Tuning a minibinder against a DUF6985 domain-containing protein

The target is a DUF6985 domain-containing protein from an unclassified Pseudophaeobacter.

Target sequence, possibly a single domain of the protein: MEFFFDRYFWQAQLQSEDWAAFTGGTAILLTFAPEGRDESPLRADERALADWVERNLAQQKPHVLAAIYQAYPDLRQQFFVDFDIEENIQDLPSLETMQDLVQVIDLIGVNVHQISNDGIPYVGYEFSCAWDEEHGLGVLMHRDRIVELGAADVAMTLWMVEEDLDADGS

Starting minibinder sequence: MRRSWRGRSRELVQRRRLVTAKVLYQSREVSKGGRDEVRLIIEEAYYALMREGVPLETVYRLIDRLIEELKARAR

Co-folded model of the target and the binder:
């Protein structure tokens, strides 16, 4: 991976055939330490965390999609209730399979947190979504476990990572 | 004429992402990259405003001002 520094964080572009339907065939933007880092080059241990994520995007995909798919009916229903409007049903259809999520989410980027547990980084998936255009959708993970699902900023949130570690290692 | 949610949401989330990164980076610079009371104050304030649904532009302006005040006091 070739990293570049963009104001606040180190970023790289990744290609993933497994995620291509959700990116529209474009590269995935990977960000290291979304909570902020200086512009000194990434160390070998930092690169190793990012490399783990590159190798495991395909493995994590079904877990991420399953969590979103399970949440979608409630998110869809809450949208209609909250806005007290009849939206275009084509924008928020009922979905029959996890693959149908392509109709309502796009993967914008993947965040590699500088905090790890057992040598495995926390990973945040960041999406745009049809039911909340302003806040988006974020999924924070460790290994195959969903730590948190919420607005897109969940995928960037260091203190949620720290709280998960504290609860696990109490 | 209504546009696709994809273009609107992508643009809004990307703008939010950049401002969120700014907030998180600056909070760590004030705390010198460690977990401390100042960093926690900034981040707790940011997420509290976001949970309350305060308009994003208002959140960013208030948090930017908070960060600048804390930087000035730390000198």
């Amino acid at each position: 991976m070739e990293f570049f520094f963009d104001r606040y964080f180190w970023q790289a572009q990744l290609q993933s055939e497994d995620w291509a339907a959700f990116t529209g065939g474009t590269a995935i933007l990977l960000t290291f330490a979304p909570e902020g880092r200086d512009e000194s080059p990434l160390r070998a241990d930092e690169r190793a965390l990012a490399d783990w994520v590159e190798r495991n995007l395909a493995q994590q995909k079904p877990h991420v999609l399953a969590a979103i798919y399970q949440a979608y009916p409630d998110l869809r229903q809450q949208f209609f209730v909250d806005f007290d409007i009849e939206e275009n049903i084509q924008d928020l259809p009922s979905l029959e399979t996890m693959q149908d999520l392509v109709q309502v989410i796009d993967l914008i980027g993947v965040n590699v947190h500088q905090i790890s547990n057992d040598g495995i980084p926390y990973v945040g998936y960041e999406f745009s979504c049809a039911w909340d255009e302003e806040h988006g959708l974020g999924v924070l993970m460790h290994r195959d476990r969903i730590v948190e699902l919420g607005a897109a900023d969940v995928a960037m949130t260091l203190w949620m990572v720290e709280e998960d570690l504290d609860a696990d290692g109490s | 004429m209504r546009r696709s949610w994809r273009g609107r949401s992508r643009e809004l989330v990307q703008r939010r992402r950049l401002v969120t990164a700014k907030v998180l980076y600056q909070s760590r610079e004030v705390s010198k990259g460690g977990r401390d009371e100042v960093r926690l104050i900034i981040e707790e304030a940011y997420y509290a405003l976001m949970r309350e649904g305060v308009p994003l532009e208002t959140v960013y302006r208030l948090i930017d001002r908070l960060i600048e005040e804390l930087k000035a006091r730390a000198r």

All structures here are modeled, and every effect on binding is a prediction drawn from them rather than a measurement.

The first mutant, R17V, has weaker predicted binding than the starting design. Arg17, in the binder's first helix, hydrogen-bonds to the target's Thr31 and Asn111, lies against Met156 and forms a salt bridge with Glu126. Valine is too short and too nonpolar to keep this network, which probably explains the loss, although the mutant cannot be placed reliably on the target. The starting design remains the parent sequence, the one on which the next mutant is built.

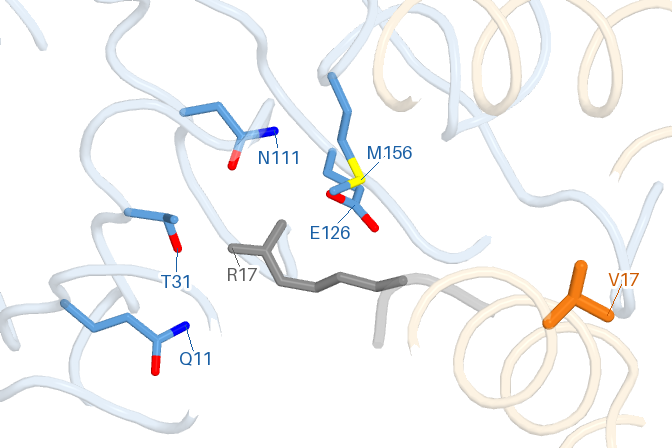
R17V laid onto the earlier pose, with the old side chain gray, the new one orange, and target residues including Thr31, Asn111 and Glu126 blue. Only one of the repeated predictions is pictured each time, with dashes for its possible hydrogen bonds; the text follows the consensus of the predictions, so the two can differ.

M50A, in the second helix, leaves computed binding about the same. The binder's Met50 only grazes the target's His135, and alanine makes no lasting contact, so there seems to be little to lose at this stage. Methionine stays.

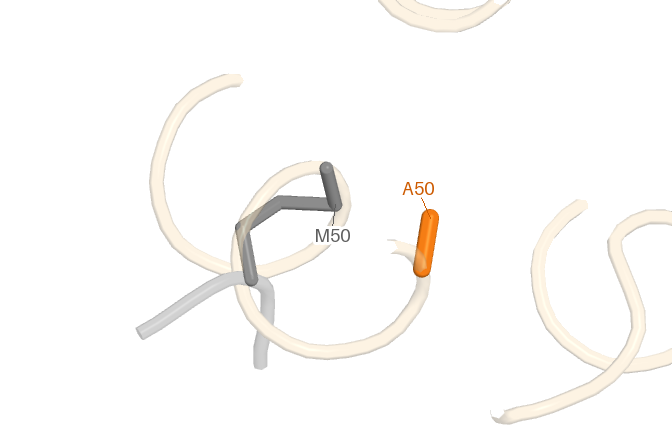
M50A with the old binder laid onto the new pose and no target residue close enough to draw.

With V13Y, predicted affinity rises. Val13 of the binder's first helix rests against the target's Ile108 and Glu126; tyrosine keeps both and extends to Leu29. The larger ring plausibly covers a hydrophobic patch that valine leaves partly open. Although the binder's Arg8 and Ser9 give up polar contacts, V13Y enters the parent sequence.

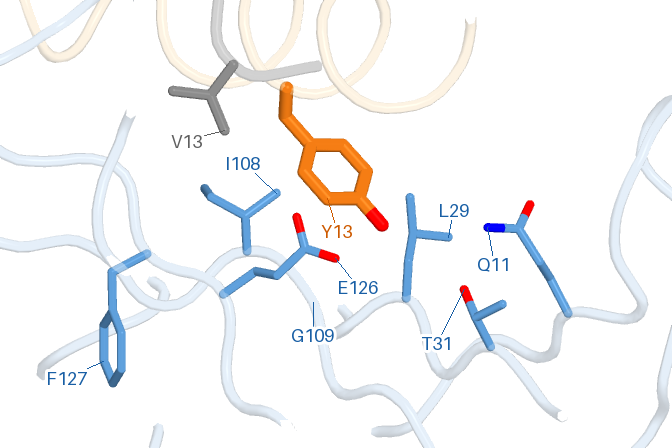
V13Y among target residues including Leu29, Ile108, Gly109 and Glu126.

Y46H, in the second helix, brings a predicted gain and is carried forward. Tyrosine and histidine both sit against the target's Asp153, so the local contacts do not explain the difference. Elsewhere, the binder's Arg8 recovers a salt bridge to the target's Glu133, which may reflect a subtle change in how the helices settle.

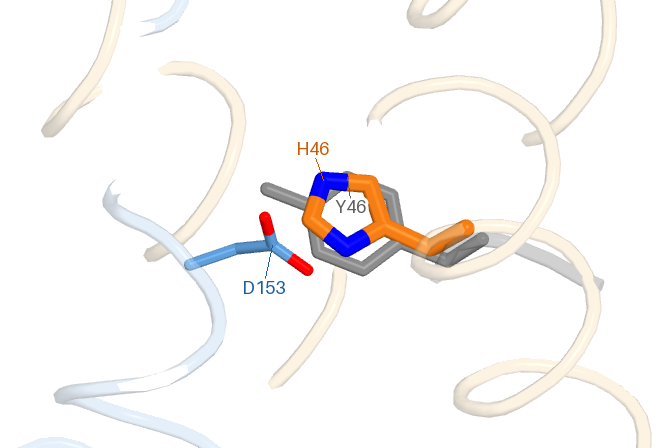
Y46H beside the target's Asp153.

Computed binding goes down sharply with R16L, and the mutation is dropped. Arg16, in the binder's first helix, pairs with the target's Glu126 while touching His135 and Ala152. No dependable bound structure emerges for the leucine mutant. A likely reason is that leucine offers a hydrophobic surface where the target's carboxylate needs a charged partner.

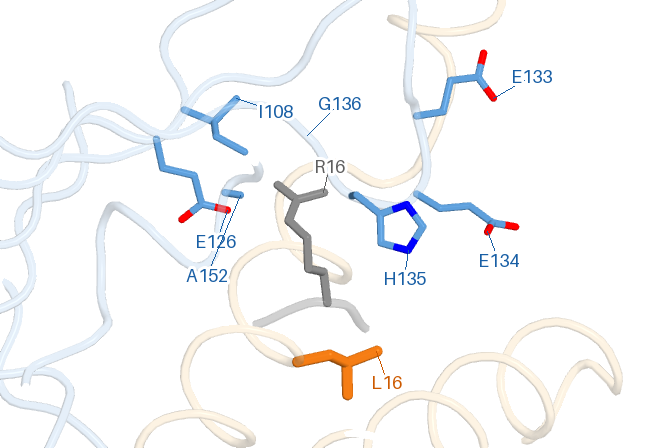
R16L with nearby target residues, including Glu126, His135 and Ala152.

R28P scores far below the parent sequence and is also discarded. The binder's Arg28, late in the first helix, hydrogen-bonds to the backbone of the target's Gly36. Proline cannot make that bond, and it also lacks the amide hydrogen that a helix relies on. The mutant's placement is uncertain, so the lost contact and a distorted helix are both possible causes.

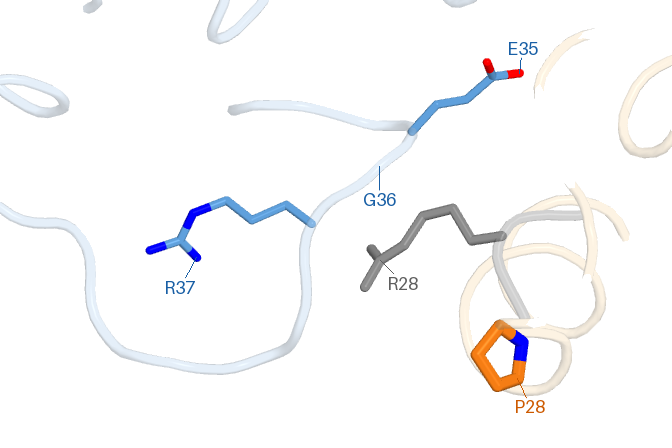
R28P near the target's Glu35, Gly36 and Arg37.

Predicted affinity falls with R6V. Near the start of the first helix, the binder's Arg6 forms a salt bridge with the target's Asp106 and a hydrogen bond to the backbone of Val102. Valine merely brushes Asp106. This end of the helix appears to benefit from a long, positive side chain, and arginine is retained.

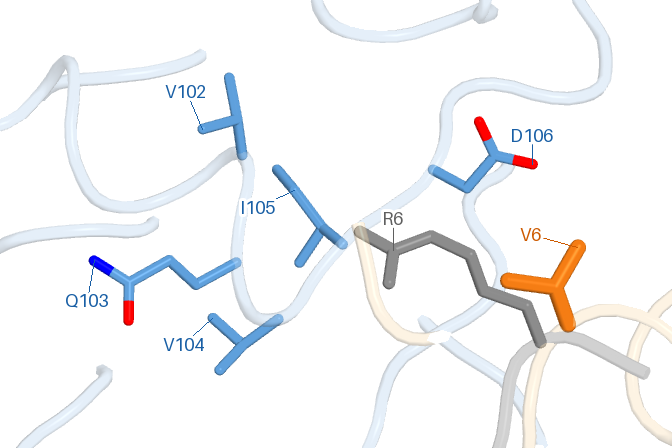
R6V alongside the target segment from Val102 to Asp106.

M50L gives a predicted loss and is set aside. In the current parent sequence, the binder's Met50 lies against the target's His135 and Asp153, whereas leucine reaches only Asp153. The salt bridge from the binder's Arg16 to the target's Glu126 also disappears. Alanine was tolerated earlier, so either methionine matters more now that it is engaged, or branched leucine disturbs its neighbors in a way that alanine does not.

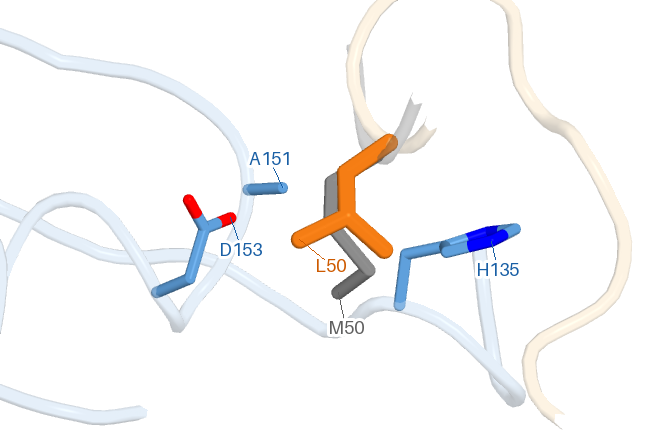
M50L with the target's His135, Ala151 and Asp153.

The triple mutant Q26R/E43F/E44R scores far above the parent sequence and replaces it. Binder position 26, in the first helix, has no persistent target contact before or after. In the second helix, the binder's Glu43 and Glu44 both touch the target's Trp159, with Glu44 close to the like charge of Glu163. The new Phe43 meets the target's Trp159 and Glu35, while Arg44 keeps the tryptophan contact and forms a salt bridge with Glu163.

Turning repulsion into attraction and setting an aromatic ring against tryptophan are both reasonable sources of the gain. The binder's Arg35 also acquires a salt bridge to the target's Asp166. Because the mutations arrive together, none can be credited alone.

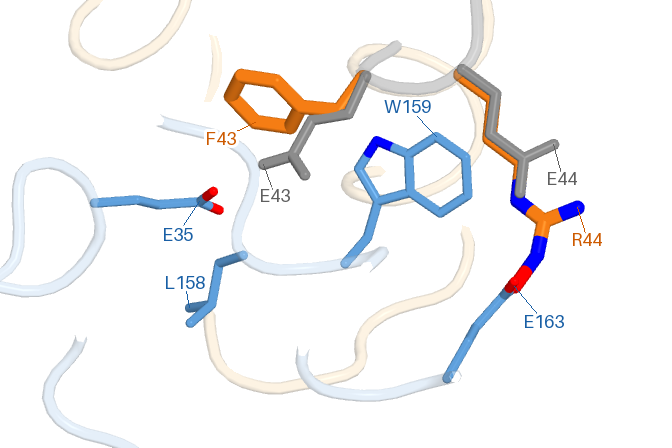
E43F and E44R with the target's Glu35, Leu158, Trp159 and Glu163.

For Y13L/R17K/R35K, predicted binding is weaker. The binder's Leu13 holds on to the target's Ile108 but trades Leu29, Gly109 and Glu126 for Ser128, His135 and Gly136. The lysines substitute closely: Lys17 preserves the hydrogen bonds to the target's Thr31 and Asn111 and adds a salt bridge to Glu126, and Lys35, in a binder loop, still pairs with the target's Asp166. The whole binder shifts, however, and its Arg16 switches from the target's Glu126 to Asp153. That shift or the missing ring may be responsible, but the effects cannot be separated, and none of these mutations is kept.

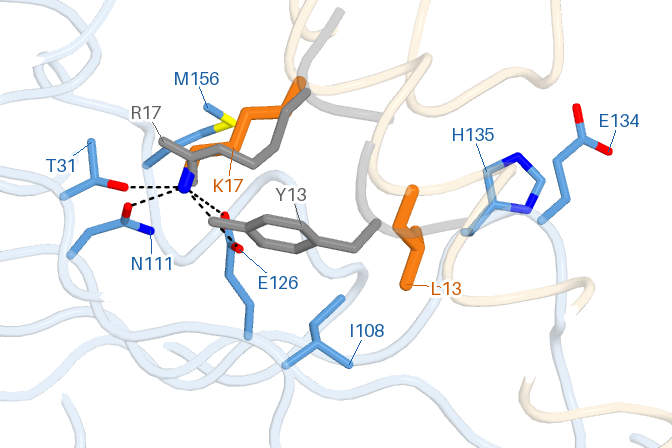
Y13L and R17K among target residues including Thr31, Ile108, Asn111 and Glu126.

L12R scores about level with the parent sequence. Either side chain at this first-helix position leans on the target's Glu133, and arginine forms no salt bridge with it. Simply placing a positive charge near an acid does not seem to be enough, and the binder keeps Leu12.

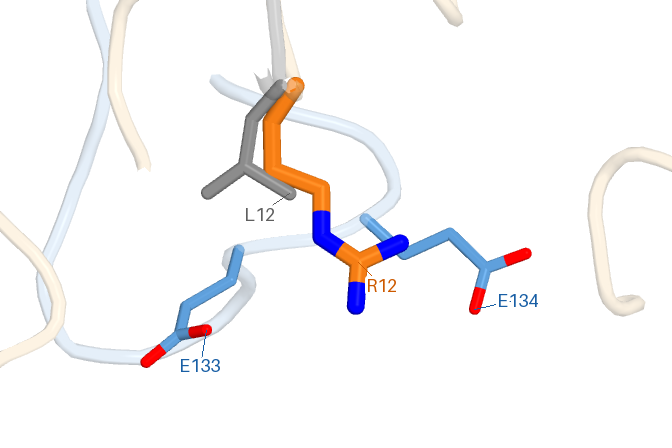
L12R beside the target's Glu133 and Glu134.

Predicted affinity hardly moves with Y47D. Tyr47, in the binder's second helix, contacts the target's Val154, Trp159 and Met160. Aspartate keeps the latter two but comes up against the like charge of Asp153. The contacts do not explain why this is tolerated, though a new hydrogen bond from the binder's Tyr25 to the backbone of the target's Tyr8 may compensate. Tyrosine remains.

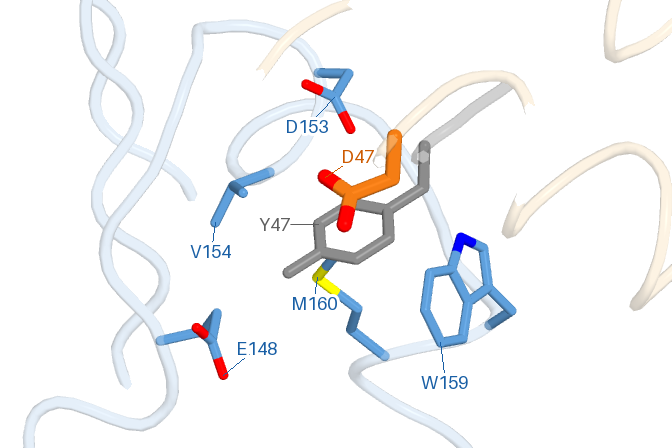
Y47D with target residues including Asp153, Val154, Trp159 and Met160.

R51W produces no clear predicted gain or loss. The binder's Arg51, late in the second helix, skims the target from Glu148 to Gly150, and tryptophan settles against Leu75, Gly150 and Ala151. Extra contact here apparently adds little, and the mutation is not adopted.

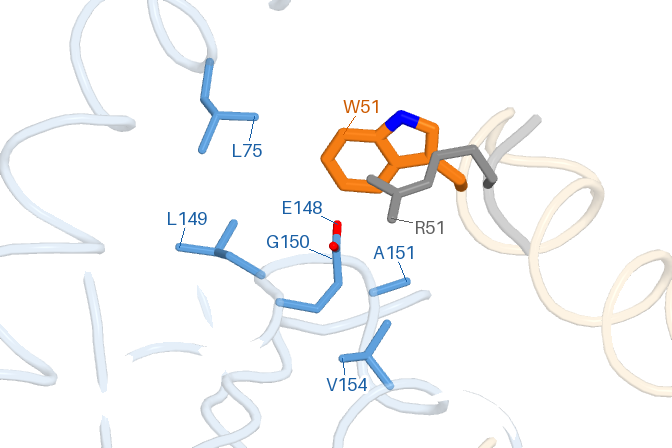
R51W near target residues including Leu75, Gly150 and Ala151.

With P55D, computed binding is essentially unchanged. Pro55, in the loop after the binder's second helix, makes only glancing contact with the target's Glu134 and His135. Aspartate puts a negative charge near Glu134, perhaps at little cost because water screens it. Proline stays.

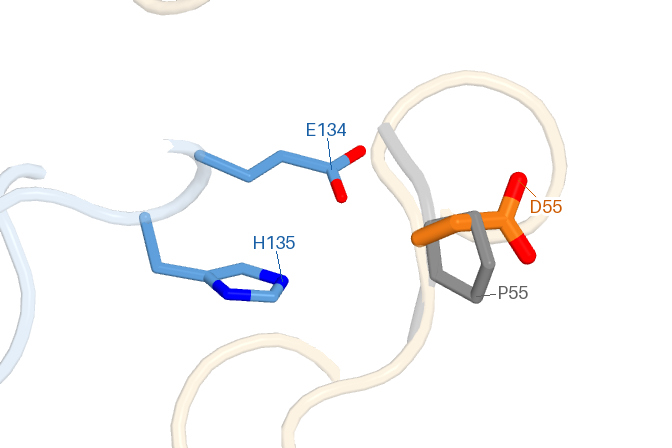
P55D next to the target's Glu134 and His135.

R16K causes a large predicted loss and is rejected. In this parent sequence, the binder's Arg16 pairs with the target's Glu126, hydrogen-bonds to the backbone of Glu133, and fits against Glu134, His135, Gly136 and Ala152. Lysine preserves the salt bridge and the Ala152 contact but loses hold of the loop from Glu133 to Gly136. Taken with R16L, this suggests that charge alone is insufficient and that the site favors arginine's reach and its broad, hydrogen-bonding guanidinium group.

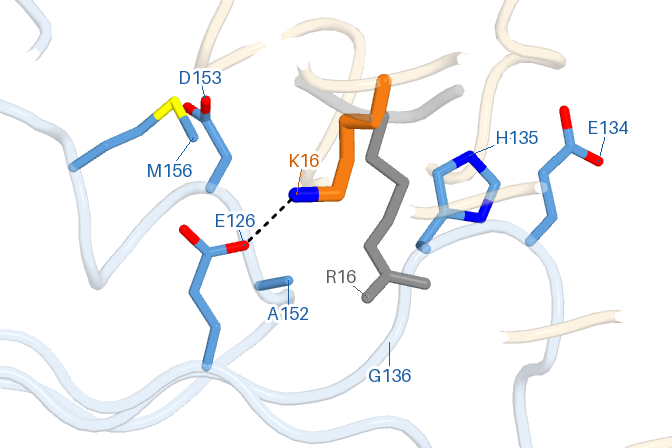
R16K among target residues including Glu126, Glu134, His135, Gly136 and Ala152.

The best design overall is V13Y/Q26R/E43F/E44R/Y46H. Its predicted binding is far stronger than that of the starting design, and its interface is modeled with confidence.

Final sequence: MRRSWRGRSRELYQRRRLVTAKVLYRSREVSKGGRDEVRLIIFRAHYALMREGVPLETVYRLIDRLIEELKARAR

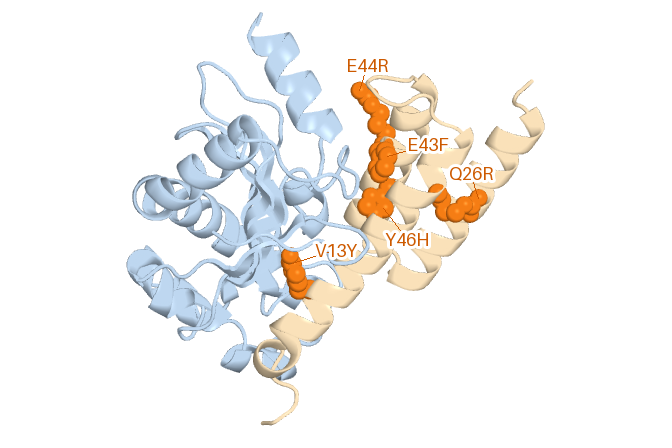
The final complex, with the target pale blue, the binder pale orange, and side chains that differ from the start shown as orange spheres.

Against this target, the predictions favor a first helix anchored by arginines. Binder position 16 appears especially demanding, with arginine engaging both the target's Glu126 and the nearby loop. Arg17 suits the target's Thr31 and Asn111, and Arg6 suits its Asp106. At binder position 13, the preference is for a large aromatic side chain spanning the target's Leu29 and Ile108.

On the binder's second helix, the predictions favor Phe43 and Arg44, tested only together with Arg26, as an aromatic and a positive partner for the target's Trp159 and Glu163. They also prefer histidine to tyrosine at binder position 46 and methionine to leucine at 50, while positions 12, 47, 51 and 55 tolerate the replacements tried. The changes to avoid are short hydrophobic residues in place of the anchoring arginines, lysine at position 16, and proline at position 28 of the first helix.